The target is a DUF3310 domain-containing protein.

Target sequence: MNHPVYKPKHYAKGPIECIDAVDVAISDLSGTEAHYTASAIQYLWRWKAKGGAEDLRKARWYIDRLIEKVDRR

Starting nanobody, numbered sequentially along the chain: EVQLVESGGGVVQPGGSLRLSCVASRITVGSVNMAWYRQTPGNQRDWLATIYSSGTLVYADSVKGRFTVSRDNAKNTVYLQMNSLRPEDTALYYCRDETNDYWGQGTLVTVSS

Backbone model:
């Protein structure tokens, strides 16, 4: 055992990790689909640390917008 | 705390061009996702374009090909280049820090003959 109890910061979620996830998730999307997807991911990423249930409601709103766009095709 | 200040709005003829600026303080524009929105009276704000911190650019269909977002990290500024302007582009234009939910106060663009 190299350390008794060591929890380095790179195990924690941060804006850099979310930004990388968003970039990968939208790499094959464009326009409004990319925007709604990126927004939903960001709110799901941060909700417990920042906005709580309100961030979950925001994520849901963007998912609903994305569903509506897909359904109208 | 965080301030976003838009400028560059004005009155322009149809077919004309304008360049909007958004100068940020207390955040670094290259470290967050920055976006442009616009609003007409009685309507919700419409998303136009985002420049992600990675440099990825996405545009709403209504402005793709006419509007370009860019970023100058040395000046901590985001730009919206608007070309081929139409009367329906008349609106109050806002920049937004998408990552932290900060908005500017807006700059008015009027496209009128």
């Amino acid at each position: 055992m190299n350390h008794p109890v060591y929890k380095p910061k790179h195990y924690a979620k941060g804006p850099i990790e979310c930004i990388d996830a968003v970039d990968v998730a939208i790499s094959d999307l464009s326009g409004t689909e990319a925007h709604y997807t990126a927004s939903a991911i960001q709110y799901l990423w941060r909700w417990k640390a920042k906005g709580g249930a309100e961030d979950l409601r925001k994520a849901r709103w963007y998912i609903d917008r994305l569903i509506e766009k897909v359904d109208r095709r | 705390e965080v301030q976003l200040v838009e400028s560059g709005g004005g009155v322009v003829q149809p077919g004309g061009s304008l360049r909007l600026s958004c100068v940020a303080s207390r955040i670094t524009v290259g470290s967050v996702n920055m976006a442009w929105y616009r609003q007409t009276p009685g309507n919700q704000r419409d998303w136009l374009a985002t420049i992600y911190s990675s440099g990825t650019l996405v545009y709403a269909d209504s402005v793709k090909g006419r509007f370009t977002v860019s970023r100058d990290n040395a000046k901590n500024t985001v730009y919206l280049q608007m070309n081929s302007l139409r009367p329906e582009d008349t609106a109050l234009y806002y920049c937004r820090d998408e990552t932290n939910d900060y908005w500017g106060q807006g700059t008015l663009v009027t496209v009128s003959s």

All structures here are computed, and every statement about binding is a prediction from a modelled interface, not a measurement.

## Round 1

The nanobody received three substitutions: serine 54 to threonine in CDR2, and glutamate 98 to leucine and aspartate 101 to glutamate in CDR3. The old residues had, respectively, a hydrogen bond to target Asp23, a backbone hydrogen bond to Gln42 and a salt bridge with Arg46. Predicted binding was weaker, and the starting design remained the reference. No reliable pose emerged to explain the loss.

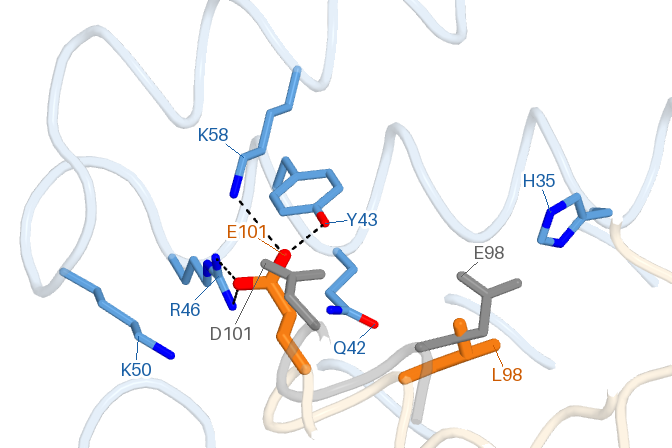
Aspartate 101 to glutamate and glutamate 98 to leucine near target Gln42 and Arg46, with old side chains gray, new ones orange and target residues blue. Throughout, dashed lines are the polar contacts of just the one model drawn; the text counts only contacts that most of the models share.

## Round 2

Glutamate 98 to leucine was paired with threonine 99 to aspartate, where the threonine had only grazed target Gln42 and Arg46. Predicted binding was about the same, so neither was kept. In a different pose, Asp99 formed salt bridges with target Arg46 and Lys50 and hydrogen bonds to Tyr43 and, through backbone, Lys58. Leu98 made only light contact. Rearrangement may have offset the new charge pairing.

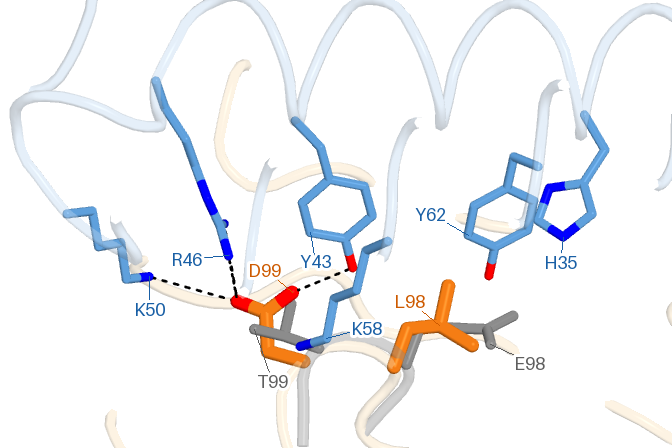
Threonine 99 to aspartate and glutamate 98 to leucine near target Tyr43, Arg46 and Lys50, with the old binder laid onto the new pose.

## Round 3

This round combined serine 54 to threonine, threonine 56 to leucine and threonine 99 to aspartate. Ser54 had bonded to target Asp23, while Thr56 brushed Ile26 and Thr99 brushed Gln42 and Arg46. Predicted binding was stronger, and all three entered the reference.

The pose shifted. Thr54 lay against target Ile19, Leu56 covered Ile19 and Val22, and Asp99 hydrogen-bonded to Tyr43 and formed salt bridges with Arg46 and Lys50. Binder Ser31 and Asn33 gained hydrogen bonds, while Arg96 lost one and Tyr52 left target Val22 and Ile26. Matching both a hydrophobic and a basic patch plausibly helped, though no single substitution can be credited.

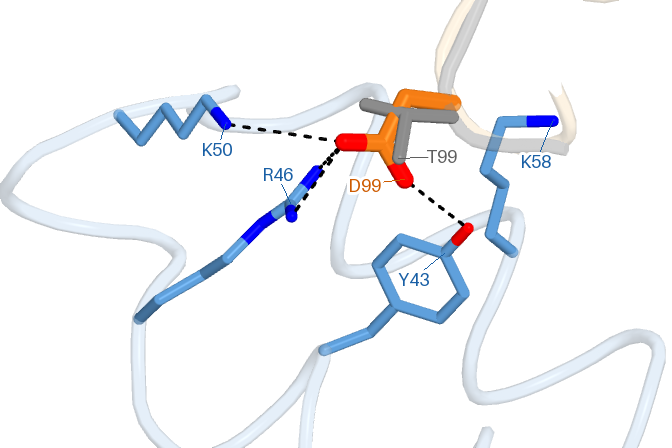
Threonine 99 to aspartate beside target Tyr43, Arg46, Lys50 and Lys58, with the old binder laid onto the new pose.

## Round 4

Tyrosine 52 to valine, serine 53 to alanine and aspartate 99 to histidine were tried together. Tyr52 had hydrogen-bonded to target His35 and Ser39 and rested on Ala38, Ser53 had bonded to Gln42, and Asp99 had held Tyr43, Arg46 and Lys50. The variant was predicted to bind much more weakly and was dropped. It had no dependable pose; removing two hydroxyls and a charge at once was probably too costly.

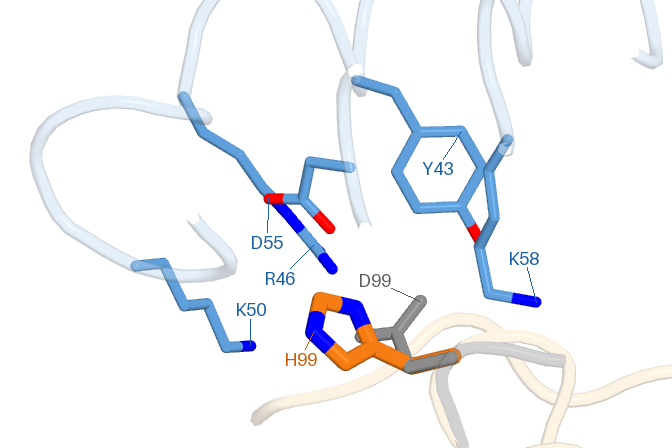
Aspartate 99 to histidine near target Tyr43, Arg46 and Lys50, with the variant laid onto the earlier pose.

## Round 5

The only substitution was leucine 56 to histidine, at the CDR2 position covering target Ile19 and Val22. Predicted binding weakened, and leucine stayed. His56 kept both contacts and added hydrogen bonds to target Asp23 and the Ile19 backbone. The bulkier ring may have fitted this helix face less well, or cost more to strip of water than its bonds repaid.

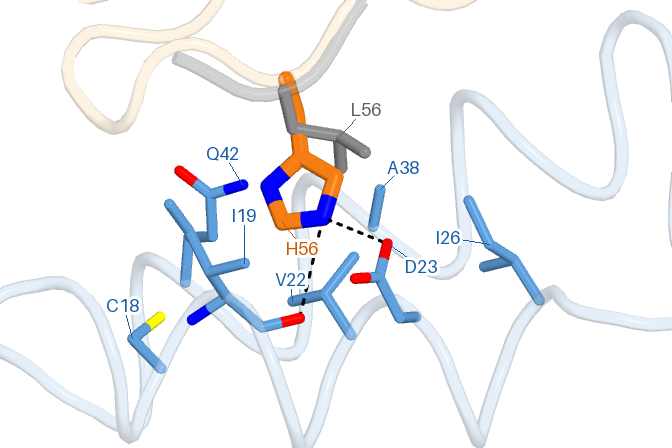
Leucine 56 to histidine beside target Ile19, Val22 and Asp23.

## Round 6

Tyrosine 52 to histidine came with aspartate 101 to tyrosine. Tyr52 had engaged target His35, Ala38 and Ser39, and Asp101 now had a salt bridge with Lys58. Much weaker predicted binding left the reference unchanged. The complex could not be modelled with confidence. Histidine lacks tyrosine's reach and tyrosine lacks aspartate's charge, so either could have been responsible.

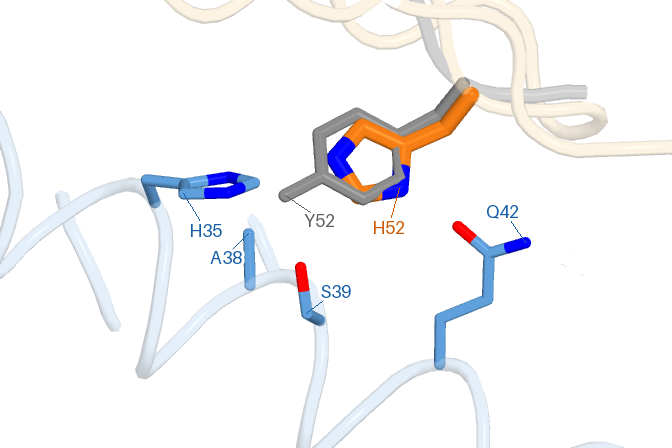
Tyrosine 52 to histidine near target His35, Ala38, Ser39 and Gln42.

## Round 7

Aspartate 99 to tyrosine was tested alone, replacing the partner of target Tyr43, Arg46 and Lys50. Binding was predicted to be weaker, so aspartate was retained. The pose shifted, and Tyr99 lay against target Cys18, Gln42 and Arg46, with a backbone hydrogen bond to the last. Both salt bridges vanished, as did hydrogen bonds from binder Ser31, Asn33 and Thr50. The negative charge apparently anchored the loop better than aromatic packing could.

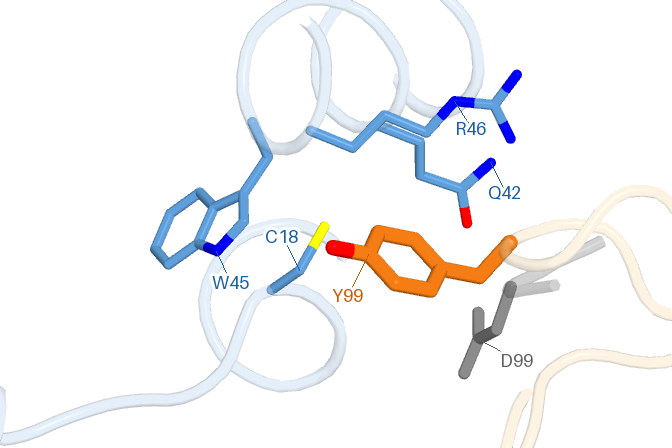
Aspartate 99 to tyrosine near target Cys18, Gln42 and Arg46, with the old binder laid onto the new pose.

## Round 8

Glutamate 98 to leucine returned on its own. In this reference, Glu98 made a backbone hydrogen bond to target Lys58. Predicted binding became stronger, and Leu98 was carried forward. The backbone bond persisted, and binder Thr54 replaced Asn33 as a hydrogen-bond partner of target Gln42. These contacts explain little, but leucine may have suited the nearby rings of target His35, Tyr43 and Tyr62 better than a carboxylate. Rounds 1 and 2 suggest the benefit depended on the surrounding residues.

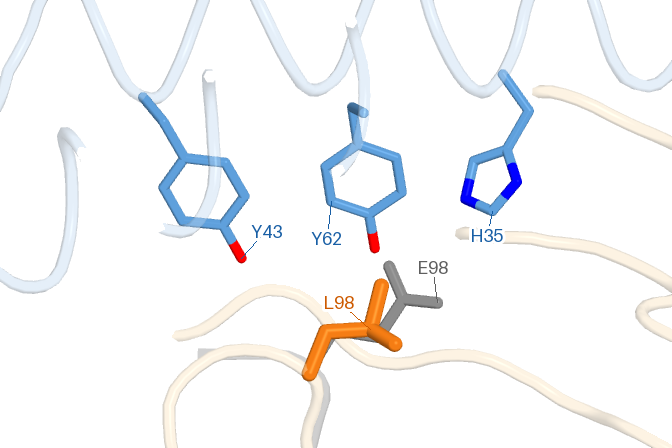
Glutamate 98 to leucine near target His35, Tyr43 and Tyr62.

## Round 9

The substitutions were valine 32 to proline in CDR1, with threonine 50 to isoleucine and threonine 54 to isoleucine in CDR2. Val32 had skimmed target Lys50, Thr50 had hydrogen-bonded to His35, and Thr54 had touched Cys18 and bonded to Gln42. Predicted binding was weaker, and none was kept.

Pro32 made no consistent contact, Ile50 leaned on target His35, and Ile54 spread over Tyr11, Cys18, Ile19 and Gln42. Both threonine hydrogen bonds were gone, along with the backbone bonds of binder Ser31 and Leu98. Extra packing and new bonds elsewhere seemingly failed to compensate, although proline may also have distorted CDR1.

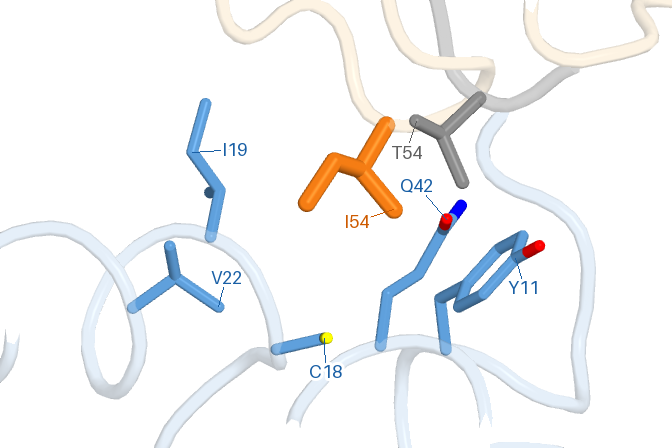
Threonine 54 to isoleucine among target Tyr11, Cys18, Ile19 and Gln42.

## Round 10

Leucine 56 to asparagine again altered the contact with target Ile19 and Val22. Predicted binding held roughly level, and the reference kept leucine. Asn56 preserved the packing and hydrogen-bonded to target Asp23 and the Ile19 backbone. Histidine had made the same bonds, so asparagine's more leucine-like size may be why it was tolerated.

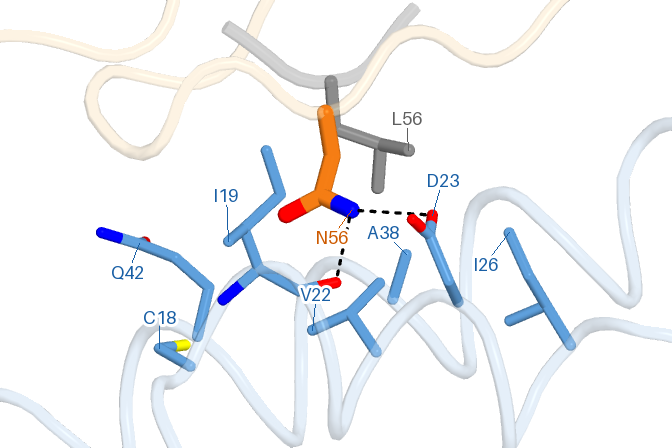
Leucine 56 to asparagine beside target Ile19, Val22 and Asp23.

## Round 11

Valine 32 to glutamate, leucine 56 to valine and tyrosine 59 to phenylalanine were combined. Leu56 had covered target Ile19 and Val22, while Val32 and Tyr59 only bordered Lys50 and Gly31, respectively. The set gave weaker predicted binding and was discarded. All three positions kept their contacts, with Glu32 forming no salt bridge, but binder Leu98 lost its backbone bond to target Lys58. Shorter reach at 56 is one possible cause.

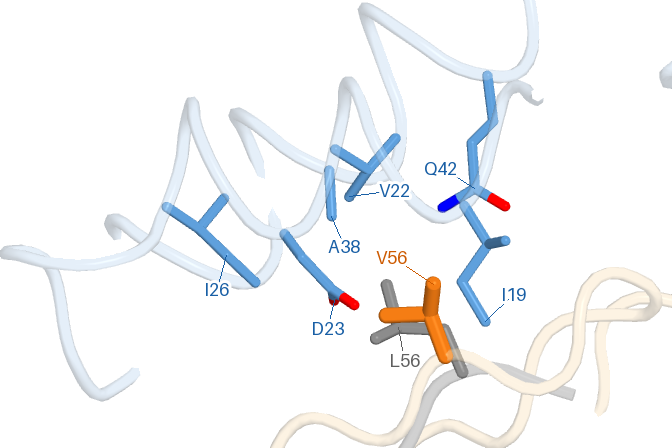
Leucine 56 to valine near target Ile19 and Val22.

## Round 12

Serine 31 to threonine changed a CDR1 residue with a backbone hydrogen bond to target Lys50. Predicted binding was essentially unchanged, and serine remained. Thr31 made the same bond, which presumably was indifferent to an added methyl group.

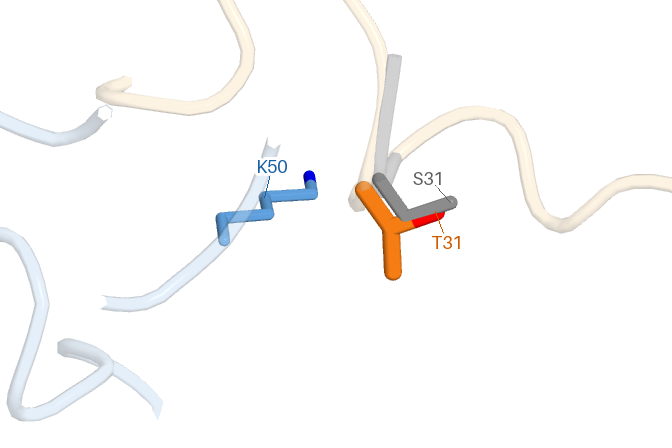
Serine 31 to threonine beside target Lys50.

## Round 13

Leucine 98 to serine acted on the residue with the backbone bond to target Lys58. Predicted binding was much weaker, so Leu98 stayed. Ser98 lost that bond and made only glancing contact with target Tyr43 and Lys58, while binder Asn33 and Ser53 replaced Thr54 in bonding to Gln42. Together with round 8, this suggests that hydrophobic bulk helped seat CDR3, and that removing glutamate's charge was not enough.

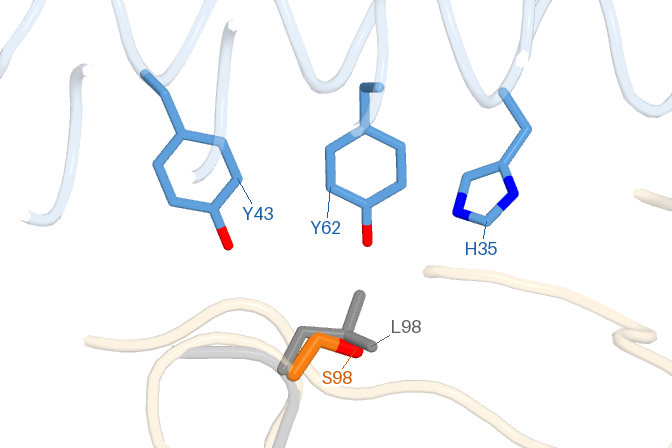
Leucine 98 to serine near target His35, Tyr43 and Tyr62.

## Round 14

Serine 53 to arginine changed a CDR2 residue just within reach of target Arg46. The prediction was for much weaker binding, and the substitution was rejected. No trustworthy pose was found. A long, positive side chain beside target Arg46 and Lys50 could have caused both crowding and repulsion.

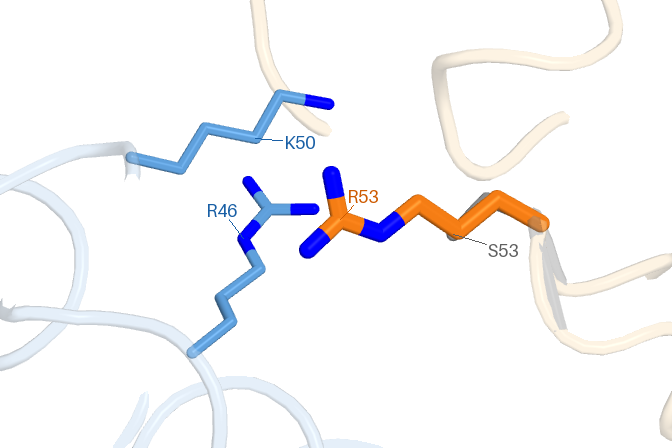
Serine 53 to arginine near target Arg46 and Lys50, with the variant laid onto the earlier pose.

## Round 15

This round made threonine 50 to serine, leucine 56 to serine and leucine 98 to valine. Thr50 had bonded to target His35, Leu56 had covered Ile19 and Val22, and Leu98 had its backbone bond to Lys58. Predicted binding became far weaker, and the reference stood. Without a credible pose the cause was uncertain, but shrinking three side chains probably left the interface underfilled.

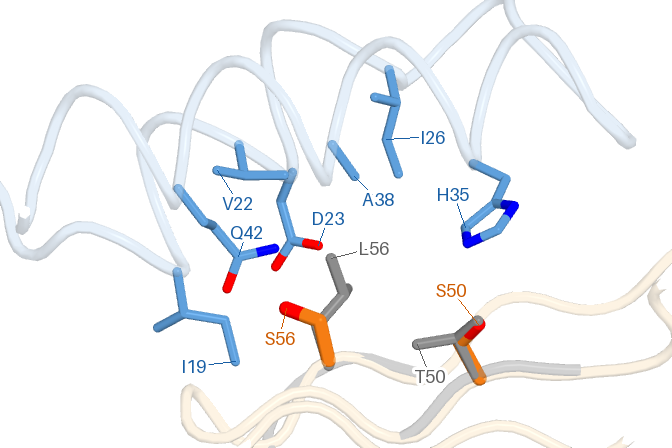
Leucine 56 to serine and threonine 50 to serine near target Ile19, Val22 and His35, with the variant laid onto the earlier pose.

## Round 16

Glycine 55 to alanine accompanied tyrosine 59 to aspartate, at CDR2 positions on the fringes of target Ile19 and Gly31, respectively. Weaker binding was predicted, and neither was adopted. Both contacts stayed marginal, and framework Trp47 gained a hydrogen bond to target His35. The contacts did not account for the decline.

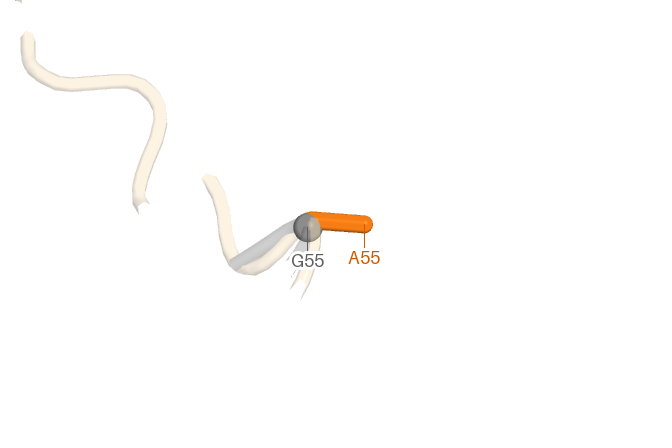
Glycine 55 to alanine, with no target residue close enough to be drawn.

## Round 17

Serine 53 to leucine revisited the light contact with target Arg46. Predicted binding was again much weaker, and serine was kept. Leu53 did pack against Arg46. Since arginine also fared badly here, repulsion alone was an unlikely explanation; the position probably needed a small side chain or serine's hydroxyl.

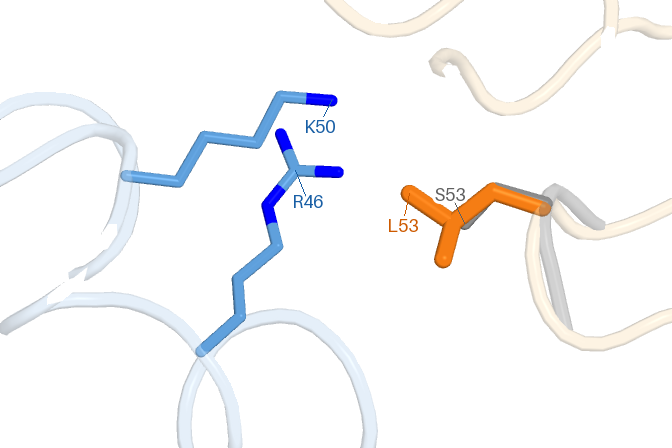
Serine 53 to leucine beside target Arg46 and Lys50.

## Round 18

Asparagine 33 to histidine in CDR1 was paired with glycine 55 to arginine in CDR2. Asn33 had hydrogen-bonded to target Tyr43, and Gly55 had grazed Ile19. Predicted binding was stronger, and both joined the reference. His33 traded the hydrogen bond for packing against Tyr43, while Arg55 remained peripheral. Ring-to-ring contact is a plausible reason, but neither substitution was tested alone.

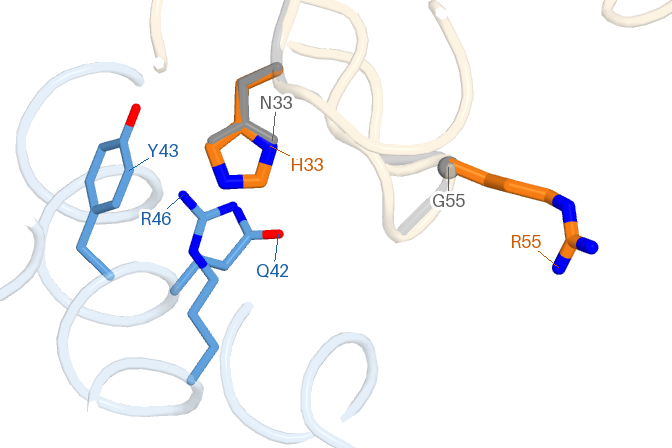
Asparagine 33 to histidine and glycine 55 to arginine, with target Gln42, Tyr43 and Arg46.

## The resulting design

The round 18 design was the best overall, with a confidently modelled interface and much stronger predicted binding than the start. It carried His33, Thr54, Arg55, Leu56, Leu98 and Asp99.

Final sequence: EVQLVESGGGVVQPGGSLRLSCVASRITVGSVHMAWYRQTPGNQRDWLATIYSTRLLVYADSVKGRFTVSRDNAKNTVYLQMNSLRPEDTALYYCRDLDNDYWGQGTLVTVSS

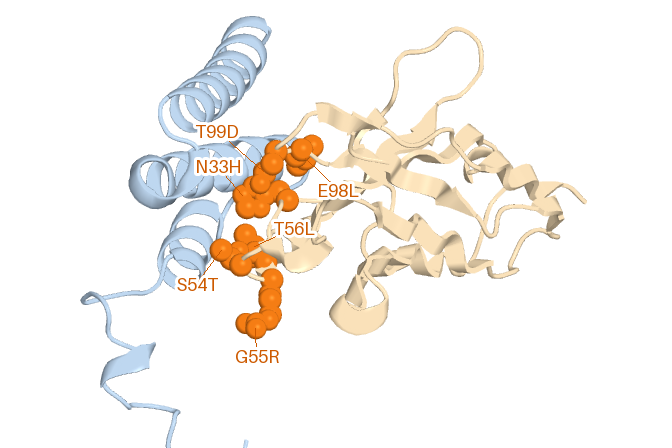
The final complex, with the target pale blue, the binder pale orange and side chains that differ from the start as orange spheres.

## What the predictions favor

At the target's basic patch, the predictions favored acidic CDR3 residues: Asp99 against target Tyr43, Arg46 and Lys50, and Asp101 against Lys58. Between the binder's Arg96 and these acids, position 98 did best as leucine. Position 56 suited a side chain of leucine's size over target Ile19 and Val22, with asparagine about equal.

Along the central target helix, the favored design had Tyr52 against target His35, Ala38, Ser39 and Gln42, hydrogen bonds from Thr50 to His35 and Thr54 to Gln42, and His33 against Tyr43. Binder Trp47, Val58 and Asp61 covered the target's Gly31 to His35 stretch. Positions 33, 50, 52, 54 and 101 were changed only in combinations, so their preferences are less certain.

The predictions argued against large side chains at binder position 53, serine at 98, histidine at 56 and giving up the negative charge at 99. Added hydrogen bonds or packing did not by themselves make predicted binding stronger.